# Designing a nanobody against a DUF2642 domain

## The target and the starting design

The target was a DUF2642 domain-containing protein from Bacillota; the chain used here may be only one domain of it.

Target sequence: MPWQEKIRFLIGQPVGISLTNGQGTSGVLCGTSDRKVLVIEYMYQDQFAMKQYDFYMIQDINGFPPCHNQQPLY

The binder was a nanobody, a single antibody domain that reaches its target mainly through three loops, CDR1, CDR2 and CDR3. Residues are numbered straight along each chain as shown, not by an antibody scheme.

Starting nanobody: EVQLVESGGGLVQPGGSLRLSCAASGYTFSRNAHGWYRQAPGKGREFVAAIFTDGDTDYADSVKGRFTISRDNSKNTVYLQMNSLRAEDTAVYYCAAYVRRRALKAYWGQGTQVTVSS

Here is the predicted structure of the unmutated complex.
């Protein structure tokens, strides 16, 4: 799965995750365990939770690039 | 500004124990989540543990039963108690704060070295 190769560059960073059911979520990527992606998500009123998404539920994972790194010469 | 300073790293024999501390400032400590990550030489950064505002915790499978994350809101400090240490636990350990202002973002300390060697 192409998104699996991105994970090692995104550990500890905010990410957006698109799911195969057409929904999306966002949080801080913690890593993988037992073929699941682990994400810390903000819920409500200072509540945080660890969420787990099986690999087959994930369509893609994308980081949020820093503004400073997005100014190529073009 | 968010600052995180780790301490308590060192050299320890296999099977030994070590307690890491992380002093935090620049945000409301009790209203945000915290965690520990580690990075071994030549490897990527790895999640170790998290503690949430309600006191719930989560651990990487590789450390469950051996490591305990805790916090003291009165001291703005996060702890990692590491027991039954193994050579593969050798890494630089980083404290993390998961701070939600406009968006959820992680902030990092400078790290503390833990070396498990005979």
């Amino acid at each position: 799965m192409p998104w699996q190769e991105k994970i090692r560059f995104l550990i500890g960073q905010p990410v957006g995750i698109s799911l195969t059911n057409g929904q999306g979520t966002s949080g801080v990527l913690c890593g993988t365990s037992d073929r699941k992606v682990l994400v810390i998500e903000y819920m409500y009123q200072d509540q945080f939770a660890m969420k787990q998404y099986d690999f087959y539920m994930i369509q893609d994972i994308n980081g949020f690039p820093p503004c400073h790194n997005q100014q190529p010469l073009y | 500004e968010v600052q995180l300073v780790e301490s308590g790293g060192g050299l320890v024999q296999p099977g030994g124990s070590l307690r890491l501390s992380c002093a935090a400032s620049g945000y409301t400590f009790s209203r945000n989540a915290h965690g520990w990550y580690r990075q071994a030489p030549g490897k990527g950064r790895e999640f170790v543990a998290a503690i949430f505002t309600d006191g719930d915790t989560d651990y990487a499978d590789s450390v469950k039963g051996r490591f305990t994350i805790s916090r003291d809101n009165s001291k703005n400090t996060v702890y990692l108690q590491m027991n039954s240490l193994r050579a593969e636990d050798t890494a630089v350990y980083y404290c993390a704060a998961y701070v939600r202002r406009r968006a959820l973002k992680a902030y990092w300390g400078q790290g503390t070295q833990v070396t498990v060697s005979s």

In the modelled complex, the nanobody lay across a mostly stranded face of the target. Much of that face is nonpolar: Val28, Leu38, Ile40, Phe48, Ala49 and Met50 all sit on strands. Asp46, in a loop, adds a negative charge at the edge.

Each part of the binder had its own patch. In CDR1, Arg31 formed a salt bridge with target Asp46, and Ala33 touched Phe48. In CDR2, Phe52 lay against Ile40, Phe48, Ala49 and Met50, Thr53 hydrogen-bonded to the backbone of Asp46, and Asp58 touched Met50. In CDR3, Tyr98 met Val28 and Ile40, Arg100 met Tyr42 and Phe48, Leu104 covered Gly27, Val28, Glu41 and Phe48, and Ala106 reached Val28. Framework residues Tyr37, Arg45, Phe47, Asp61 and Trp108 filled in around the loops.

Structures and outcomes alike were computed, not measured at the bench. Each round applied one or two swaps to the current lead, the best design so far, and a variant replaced the lead only if it was predicted to bind better.

## Round 1: D58Y

The interaction between the target and the D58Y variant was predicted to benefit, and by a large margin, so this variant became the current lead. Position 58 is in CDR2. The starting Asp58 touched only target Met50, whereas Tyr58 reached both Leu38 and Met50. A likely reason is that an aromatic ring suits these two nonpolar side chains better than a small, charged carboxylate does. The gain came even though Arg100 of the binder lost its contact with Phe48.

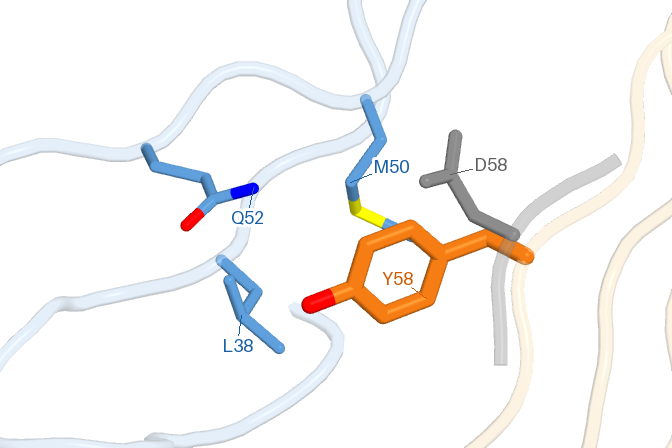
Close-up of D58Y, with the old side chain in gray, the new one in orange, and target residues Leu38, Met50 and Gln52 in blue. Only one of the repeated predictions is pictured each time, with dashes for its possible hydrogen bonds; a bond that most other predictions lack is treated as absent in the text.

## Round 2: T53V

In the T53V variant, recognition of the target was predicted to be poorer than in the current lead, which stayed in place. Thr53, also in CDR2, used its side chain to hydrogen-bond to the backbone of target Asp46, and it touched Asp46 and Phe48 as well. Val53 kept only the Phe48 contact. Valine is close to threonine in size but has no hydroxyl, so the missing hydrogen bond probably accounts for much of the loss.

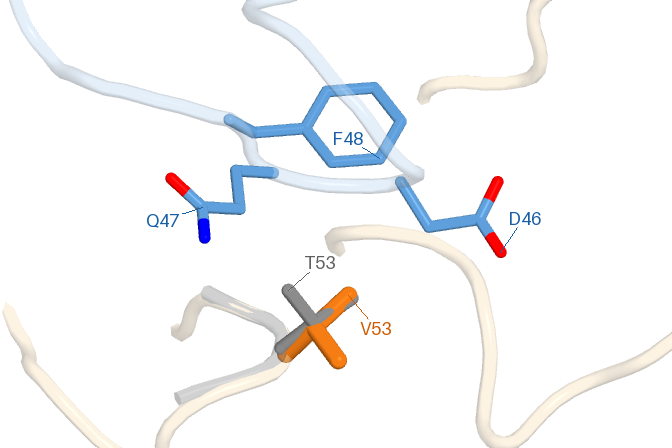
Close-up of T53V beside target residues Asp46, Gln47 and Phe48.

## Round 3: Y58D + R100A

Y58D + R100A binding outlook: likely negative, and strongly so. The current lead was kept. At position 58, the return to aspartate gave up the contact with target Leu38 and left only Met50. At position 100, in CDR3, the lead's arginine touched Tyr42, while the much smaller Ala100 sat near Tyr42 and Phe48. Thr53 also lost its packing against Asp46. Round 1 had tested position 58 alone, and a penalty for restoring aspartate fits that result. How much R100A added cannot be told from this pair.

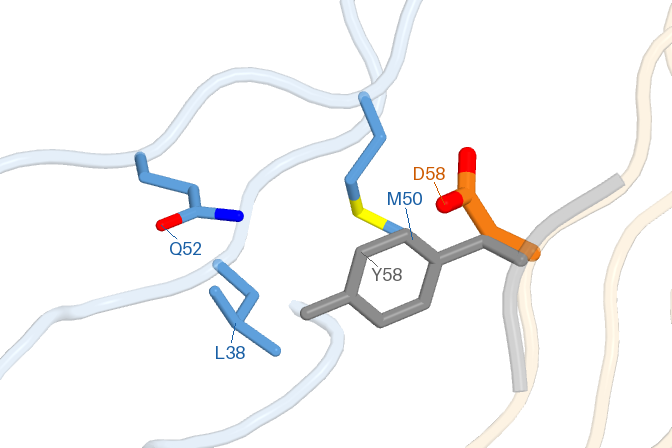
Close-up of Y58D beside target residues Leu38, Met50 and Gln52.

## Round 4: Y98R

Following Y98R, the complex with the target was predicted to be much less stable, and the current lead stood. Tyr98 sits in CDR3, where its ring lay against target Val28 and Ile40. The model could not place Arg98 reliably, so its new contacts cannot be read. The likely problem is one of character: a long, positively charged side chain is a poor match for two aliphatic neighbours.

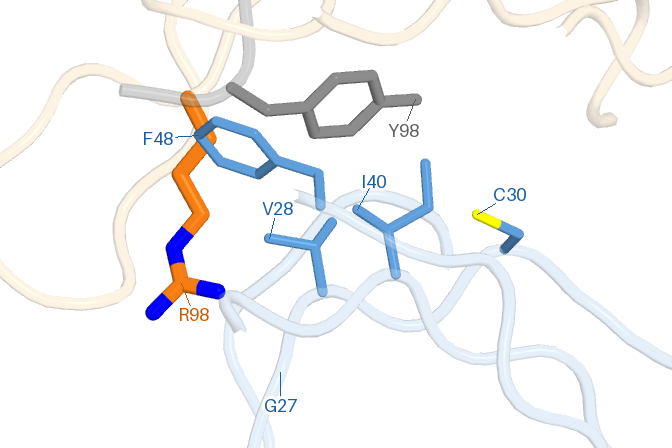
Close-up of Y98R, laid onto the earlier design's pose, with target residues Gly27, Val28, Cys30, Ile40 and Phe48.

## Round 5: A33H + R100K

The A33H + R100K change was predicted to hurt binding badly, so the current lead did not move. In CDR1, Ala33 had touched target Phe48; His33 instead hydrogen-bonded to that residue's backbone. In CDR3, Lys100 gave up the arginine's contact with Tyr42 and had only marginal contact with Asp46 and Phe48. The whole binder also shifted, and Arg31 lost its salt bridge with Asp46. Losing that pairing of opposite charges may explain part of the drop, but the two swaps came together and neither can be singled out.

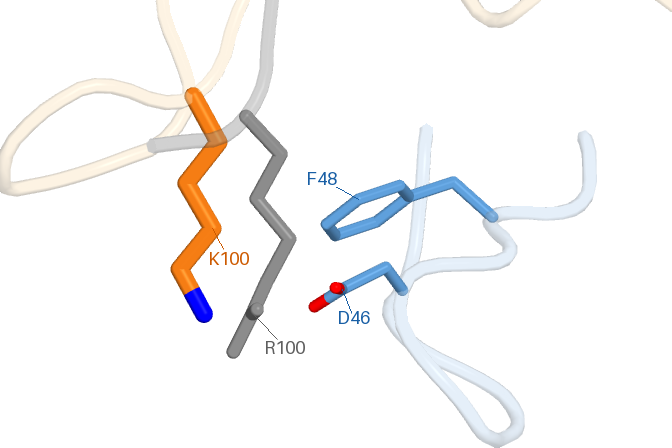
Close-up of R100K, with the old binder laid onto the new pose, beside target residues Asp46 and Phe48.

## Round 6: L104Y

The interaction between the target and the L104Y variant was predicted to suffer greatly, and the current lead was retained. Leu104, in CDR3, touched target Val28, Ile40, Glu41 and Phe48. Tyr104 kept all of these except Glu41, so its own contacts changed little. More changed around it: Thr53 lost its hydrogen bond to the backbone of Asp46, and the binder's Asp61 came close to the target's Asp34, a like charge. One inference is that the larger tyrosine fits this spot only by disturbing its neighbours.

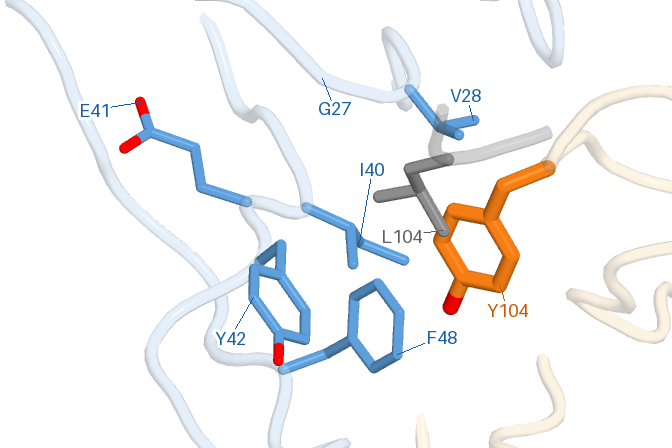
Close-up of L104Y beside target residues Gly27, Val28, Ile40, Glu41, Tyr42 and Phe48.

## Round 7: L104D

In the L104D variant, recognition of the target was predicted to be far poorer than in the current lead, which was kept. Asp104 left all four of leucine's partners and touched Phe64 of the target instead. Arg100 gained a salt bridge with Asp46, yet this did not rescue the prediction. The simplest reading is that a charged side chain is unsuited to a place where leucine had met mainly nonpolar residues.

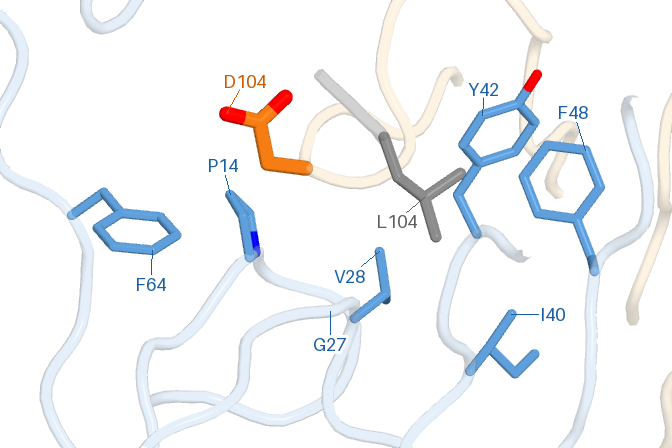
Close-up of L104D beside target residues Pro14, Gly27, Val28, Ile40, Tyr42, Phe48 and Phe64.

## Round 8: V99I

V99I binding outlook: likely positive, by a clear margin, and the variant became the current lead. Position 99 is in CDR3, but neither Val99 nor Ile99 held a steady contact with the target. The changes appeared nearby, where Leu104 now touched target Tyr42 and Lys105 touched Pro14. Isoleucine is slightly larger than valine and equally nonpolar, so it may act indirectly through the loop. The contacts alone do not settle the matter.

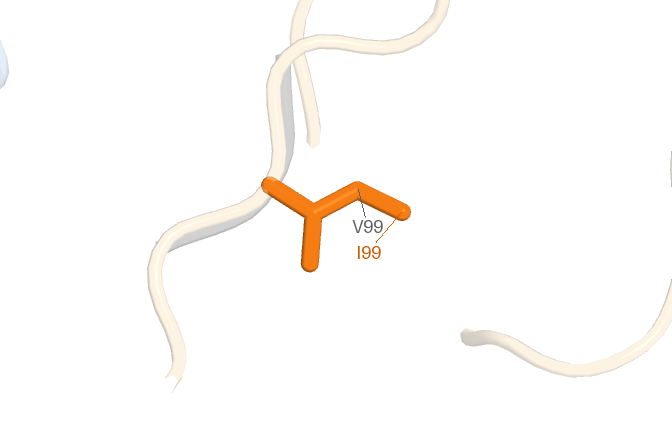
Close-up of V99I, where no target residue is close enough to be drawn.

## Round 9: A50I + F52E

Following A50I + F52E, the complex with the target was predicted to be much less stable, and the current lead remained. Both positions are in CDR2. Ile50 gained contacts with target Cys30, Ile40 and Met50, where Ala50 had scarcely met Ile40. Glu52 hydrogen-bonded to the backbone of Met50 but lost phenylalanine's contacts with Ile40, Phe48 and Ala49. Elsewhere, the salt bridge between Arg31 and Asp46 disappeared. Putting a charge in place of an aromatic ring on this nonpolar patch is a plausible cause, though the pair does not isolate it.

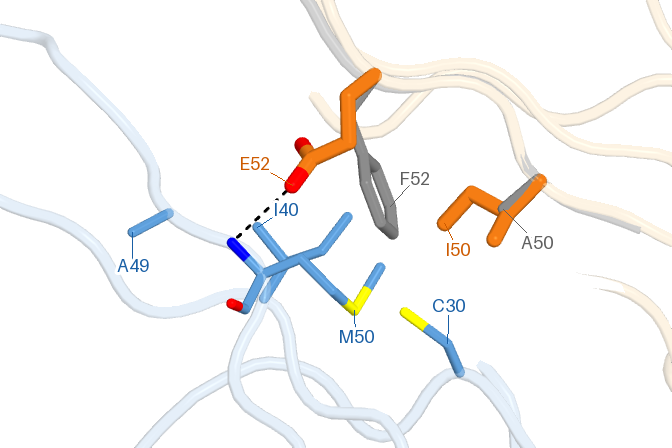
Close-up of A50I + F52E, with the old binder laid onto the new pose, beside target residues Cys30, Ile40, Ala49 and Met50.

## Round 10: F52T

The F52T change was predicted to hurt binding, and the current lead held its place. This time position 52 was tested alone. Phe52 had covered target Ile40, Phe48, Ala49 and Met50; Thr52 only grazed Phe48 and Met50. Thr53 next door lost its hydrogen bond to the backbone of Asp46. Threonine is smaller and more polar than phenylalanine, so it probably leaves much of the nonpolar patch uncovered.

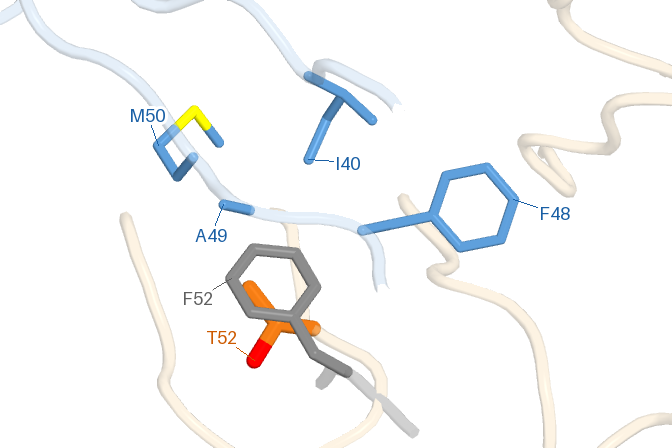
Close-up of F52T beside target residues Ile40, Phe48, Ala49 and Met50.

## Round 11: K105S + A106V

The interaction between the target and the K105S + A106V variant was predicted to benefit clearly, and it became the current lead. Both swaps are in CDR3. Lys105 had touched target Pro14, while Ser105 had no steady partner. Ala106 had made only slight contact with Gly12 and Val28; Val106 settled against Val28. Leu104 gained Gly27 but lost Ile40, Glu41 and Tyr42. The extra nonpolar surface of valine against Val28 may have helped, but the two swaps were not tested apart.

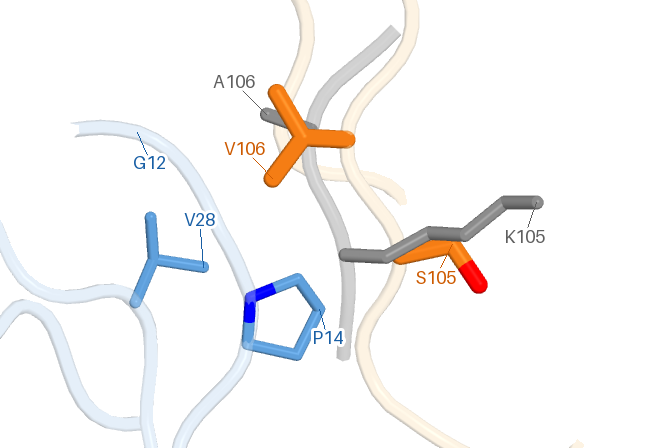
Close-up of K105S + A106V beside target residues Gly12, Pro14 and Val28.

## Round 12: Y98W

In the Y98W variant, recognition of the target was predicted to be far poorer than in the current lead, which stayed. Trp98 touched the same two target residues as Tyr98, Val28 and Ile40. The losses lay elsewhere: Arg45 let go of Ile11, Thr53 of Asp46, and Tyr58 of Leu38. Tryptophan is bulkier than tyrosine, and its size may have upset the surrounding fit.

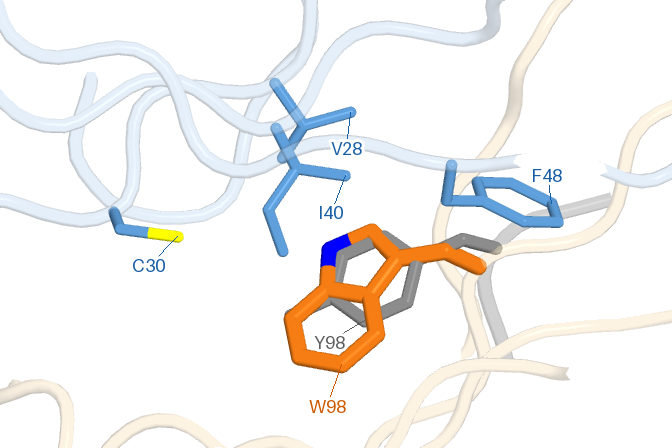
Close-up of Y98W beside target residues Val28, Cys30, Ile40 and Phe48.

## Round 13: V106P

V106P binding outlook: likely negative, with a large predicted loss. The current lead was unchanged. Pro106 still touched target Val28 and added Gly12, but the binder shifted as a whole. Arg31 lost its packing against Asp46, and Thr53 lost both its packing and its hydrogen bond there. Proline restricts the backbone, so it may have forced CDR3 into a less suitable shape.

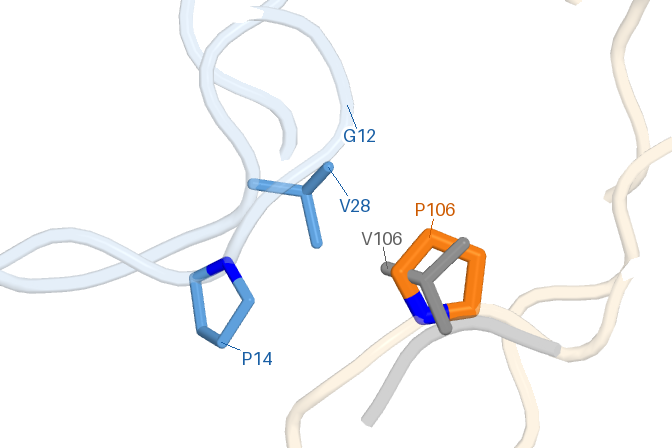
Close-up of V106P beside target residues Gly12, Pro14 and Val28.

## Round 14: Y98F

Following Y98F, the complex with the target was predicted to be much less stable, and the current lead was kept. Phenylalanine is tyrosine without the hydroxyl, and Phe98 still touched target Val28 and Ile40. No contact was lost elsewhere. The hydroxyl seems to matter, yet the model showed it making no hydrogen bond to the target, so the contacts leave this large effect unexplained.

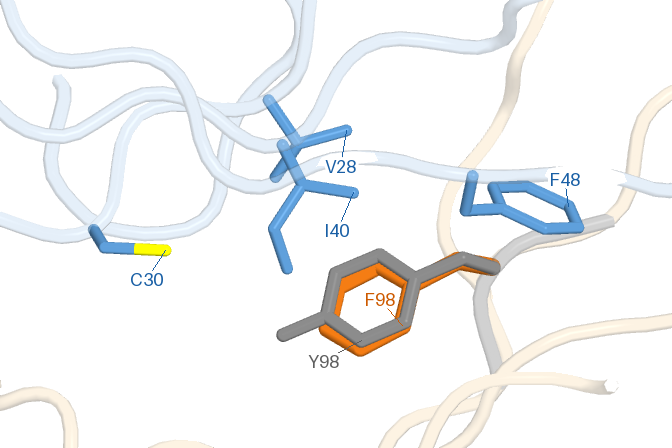
Close-up of Y98F beside target residues Val28, Cys30, Ile40 and Phe48.

## Round 15: Y58K + S105Y

The Y58K + S105Y change was predicted to hurt binding, and the current lead stayed. Lys58 kept target Met50 but lost Leu38, and Tyr105, like Ser105, found no steady partner. Leu104 also lost Gly27. A charged lysine in place of an aromatic ring is a reasonable suspect, although the paired swap leaves its share uncertain.

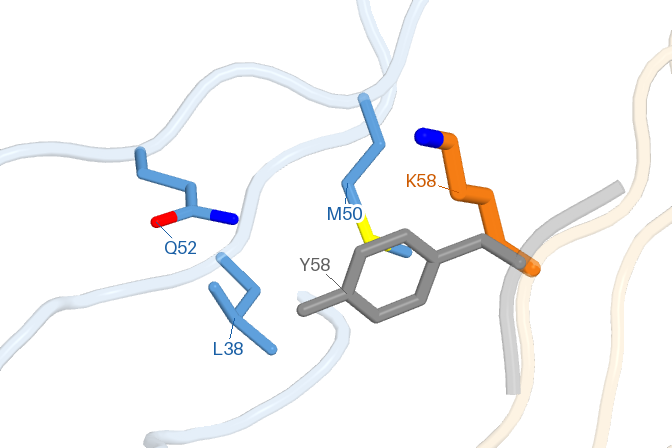
Close-up of Y58K beside target residues Leu38, Met50 and Gln52.

## Round 16: F52S

The interaction between the target and the F52S variant was predicted to suffer severely, so the current lead was retained. Ser52 had only a faint contact with target Phe48, in place of phenylalanine's four partners. Thr53 lost its packing against Asp46 and Phe48, and Tyr58 lost Leu38. Serine is small and polar, and it probably cannot fill the space the ring had occupied.

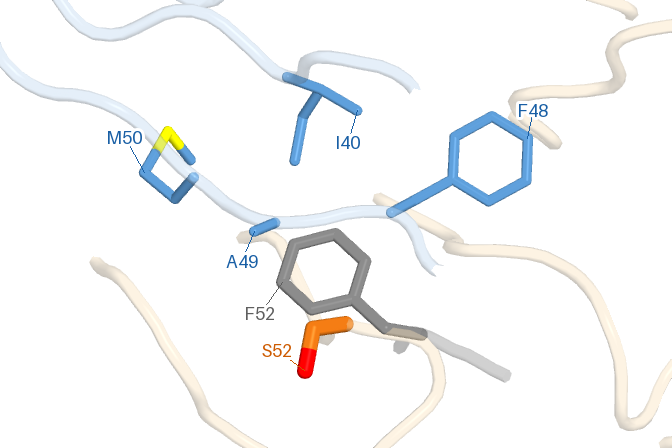
Close-up of F52S beside target residues Ile40, Phe48, Ala49 and Met50.

## Round 17: Y58W

In the Y58W variant, recognition of the target was predicted to be about equal to that of the current lead, which therefore stayed. Trp58 kept target Met50 and exchanged Leu38 for Gln52. Both side chains are large and aromatic, which may be why one could stand in for the other.

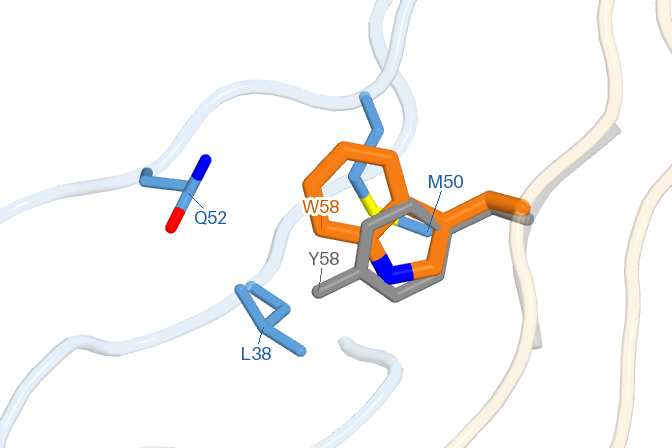
Close-up of Y58W beside target residues Leu38, Met50 and Gln52.

## The final design

The best design overall was the lead set in round 11. It carries D58Y, V99I, K105S and A106V, and it was predicted to bind far better than the starting nanobody.

Final nanobody: EVQLVESGGGLVQPGGSLRLSCAASGYTFSRNAHGWYRQAPGKGREFVAAIFTDGDTYYADSVKGRFTISRDNSKNTVYLQMNSLRAEDTAVYYCAAYIRRRALSVYWGQGTQVTVSS

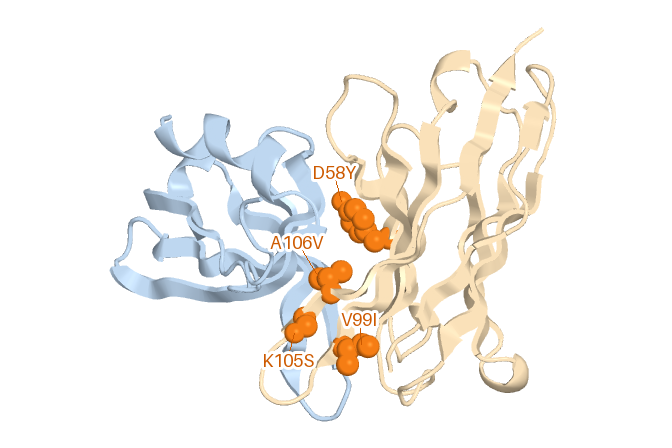
The whole final complex, with the target in pale blue, the binder in pale orange, and the side chains that differ from the start as orange spheres.

## What this target wants from a binder

The predictions favor a binder that lays nonpolar and aromatic side chains over the target's stranded face and makes polar contacts at Asp46.

In CDR2, position 52 calls for phenylalanine over Ile40, Phe48, Ala49 and Met50. Threonine and serine were both predicted to be worse, and so was glutamate, though it was tried only alongside A50I. Position 58 wants a large aromatic: tyrosine and tryptophan came out level, and aspartate was far behind tyrosine. Lysine looked unfavorable too, but only in a pair. Position 53 favors threonine, whose side chain can hydrogen-bond to the backbone of Asp46.

In CDR3, position 98 was the most exacting. Tyrosine was strongly preferred to arginine, tryptophan and phenylalanine, so neither aromaticity nor matching contacts were enough. Position 104 favors leucine over tyrosine or aspartate. At 106, valine did well together with Ser105, while proline is best avoided. Isoleucine at 99 helped without touching the target, a reminder that residues behind the interface can matter.

Some advice must stay tentative. Arg31 was never swapped, but its salt bridge with Asp46 was missing from two of the strongly disfavored variants, so it seems worth preserving. Positions 33 and 100 changed only in pairs, and their own preferences remain open.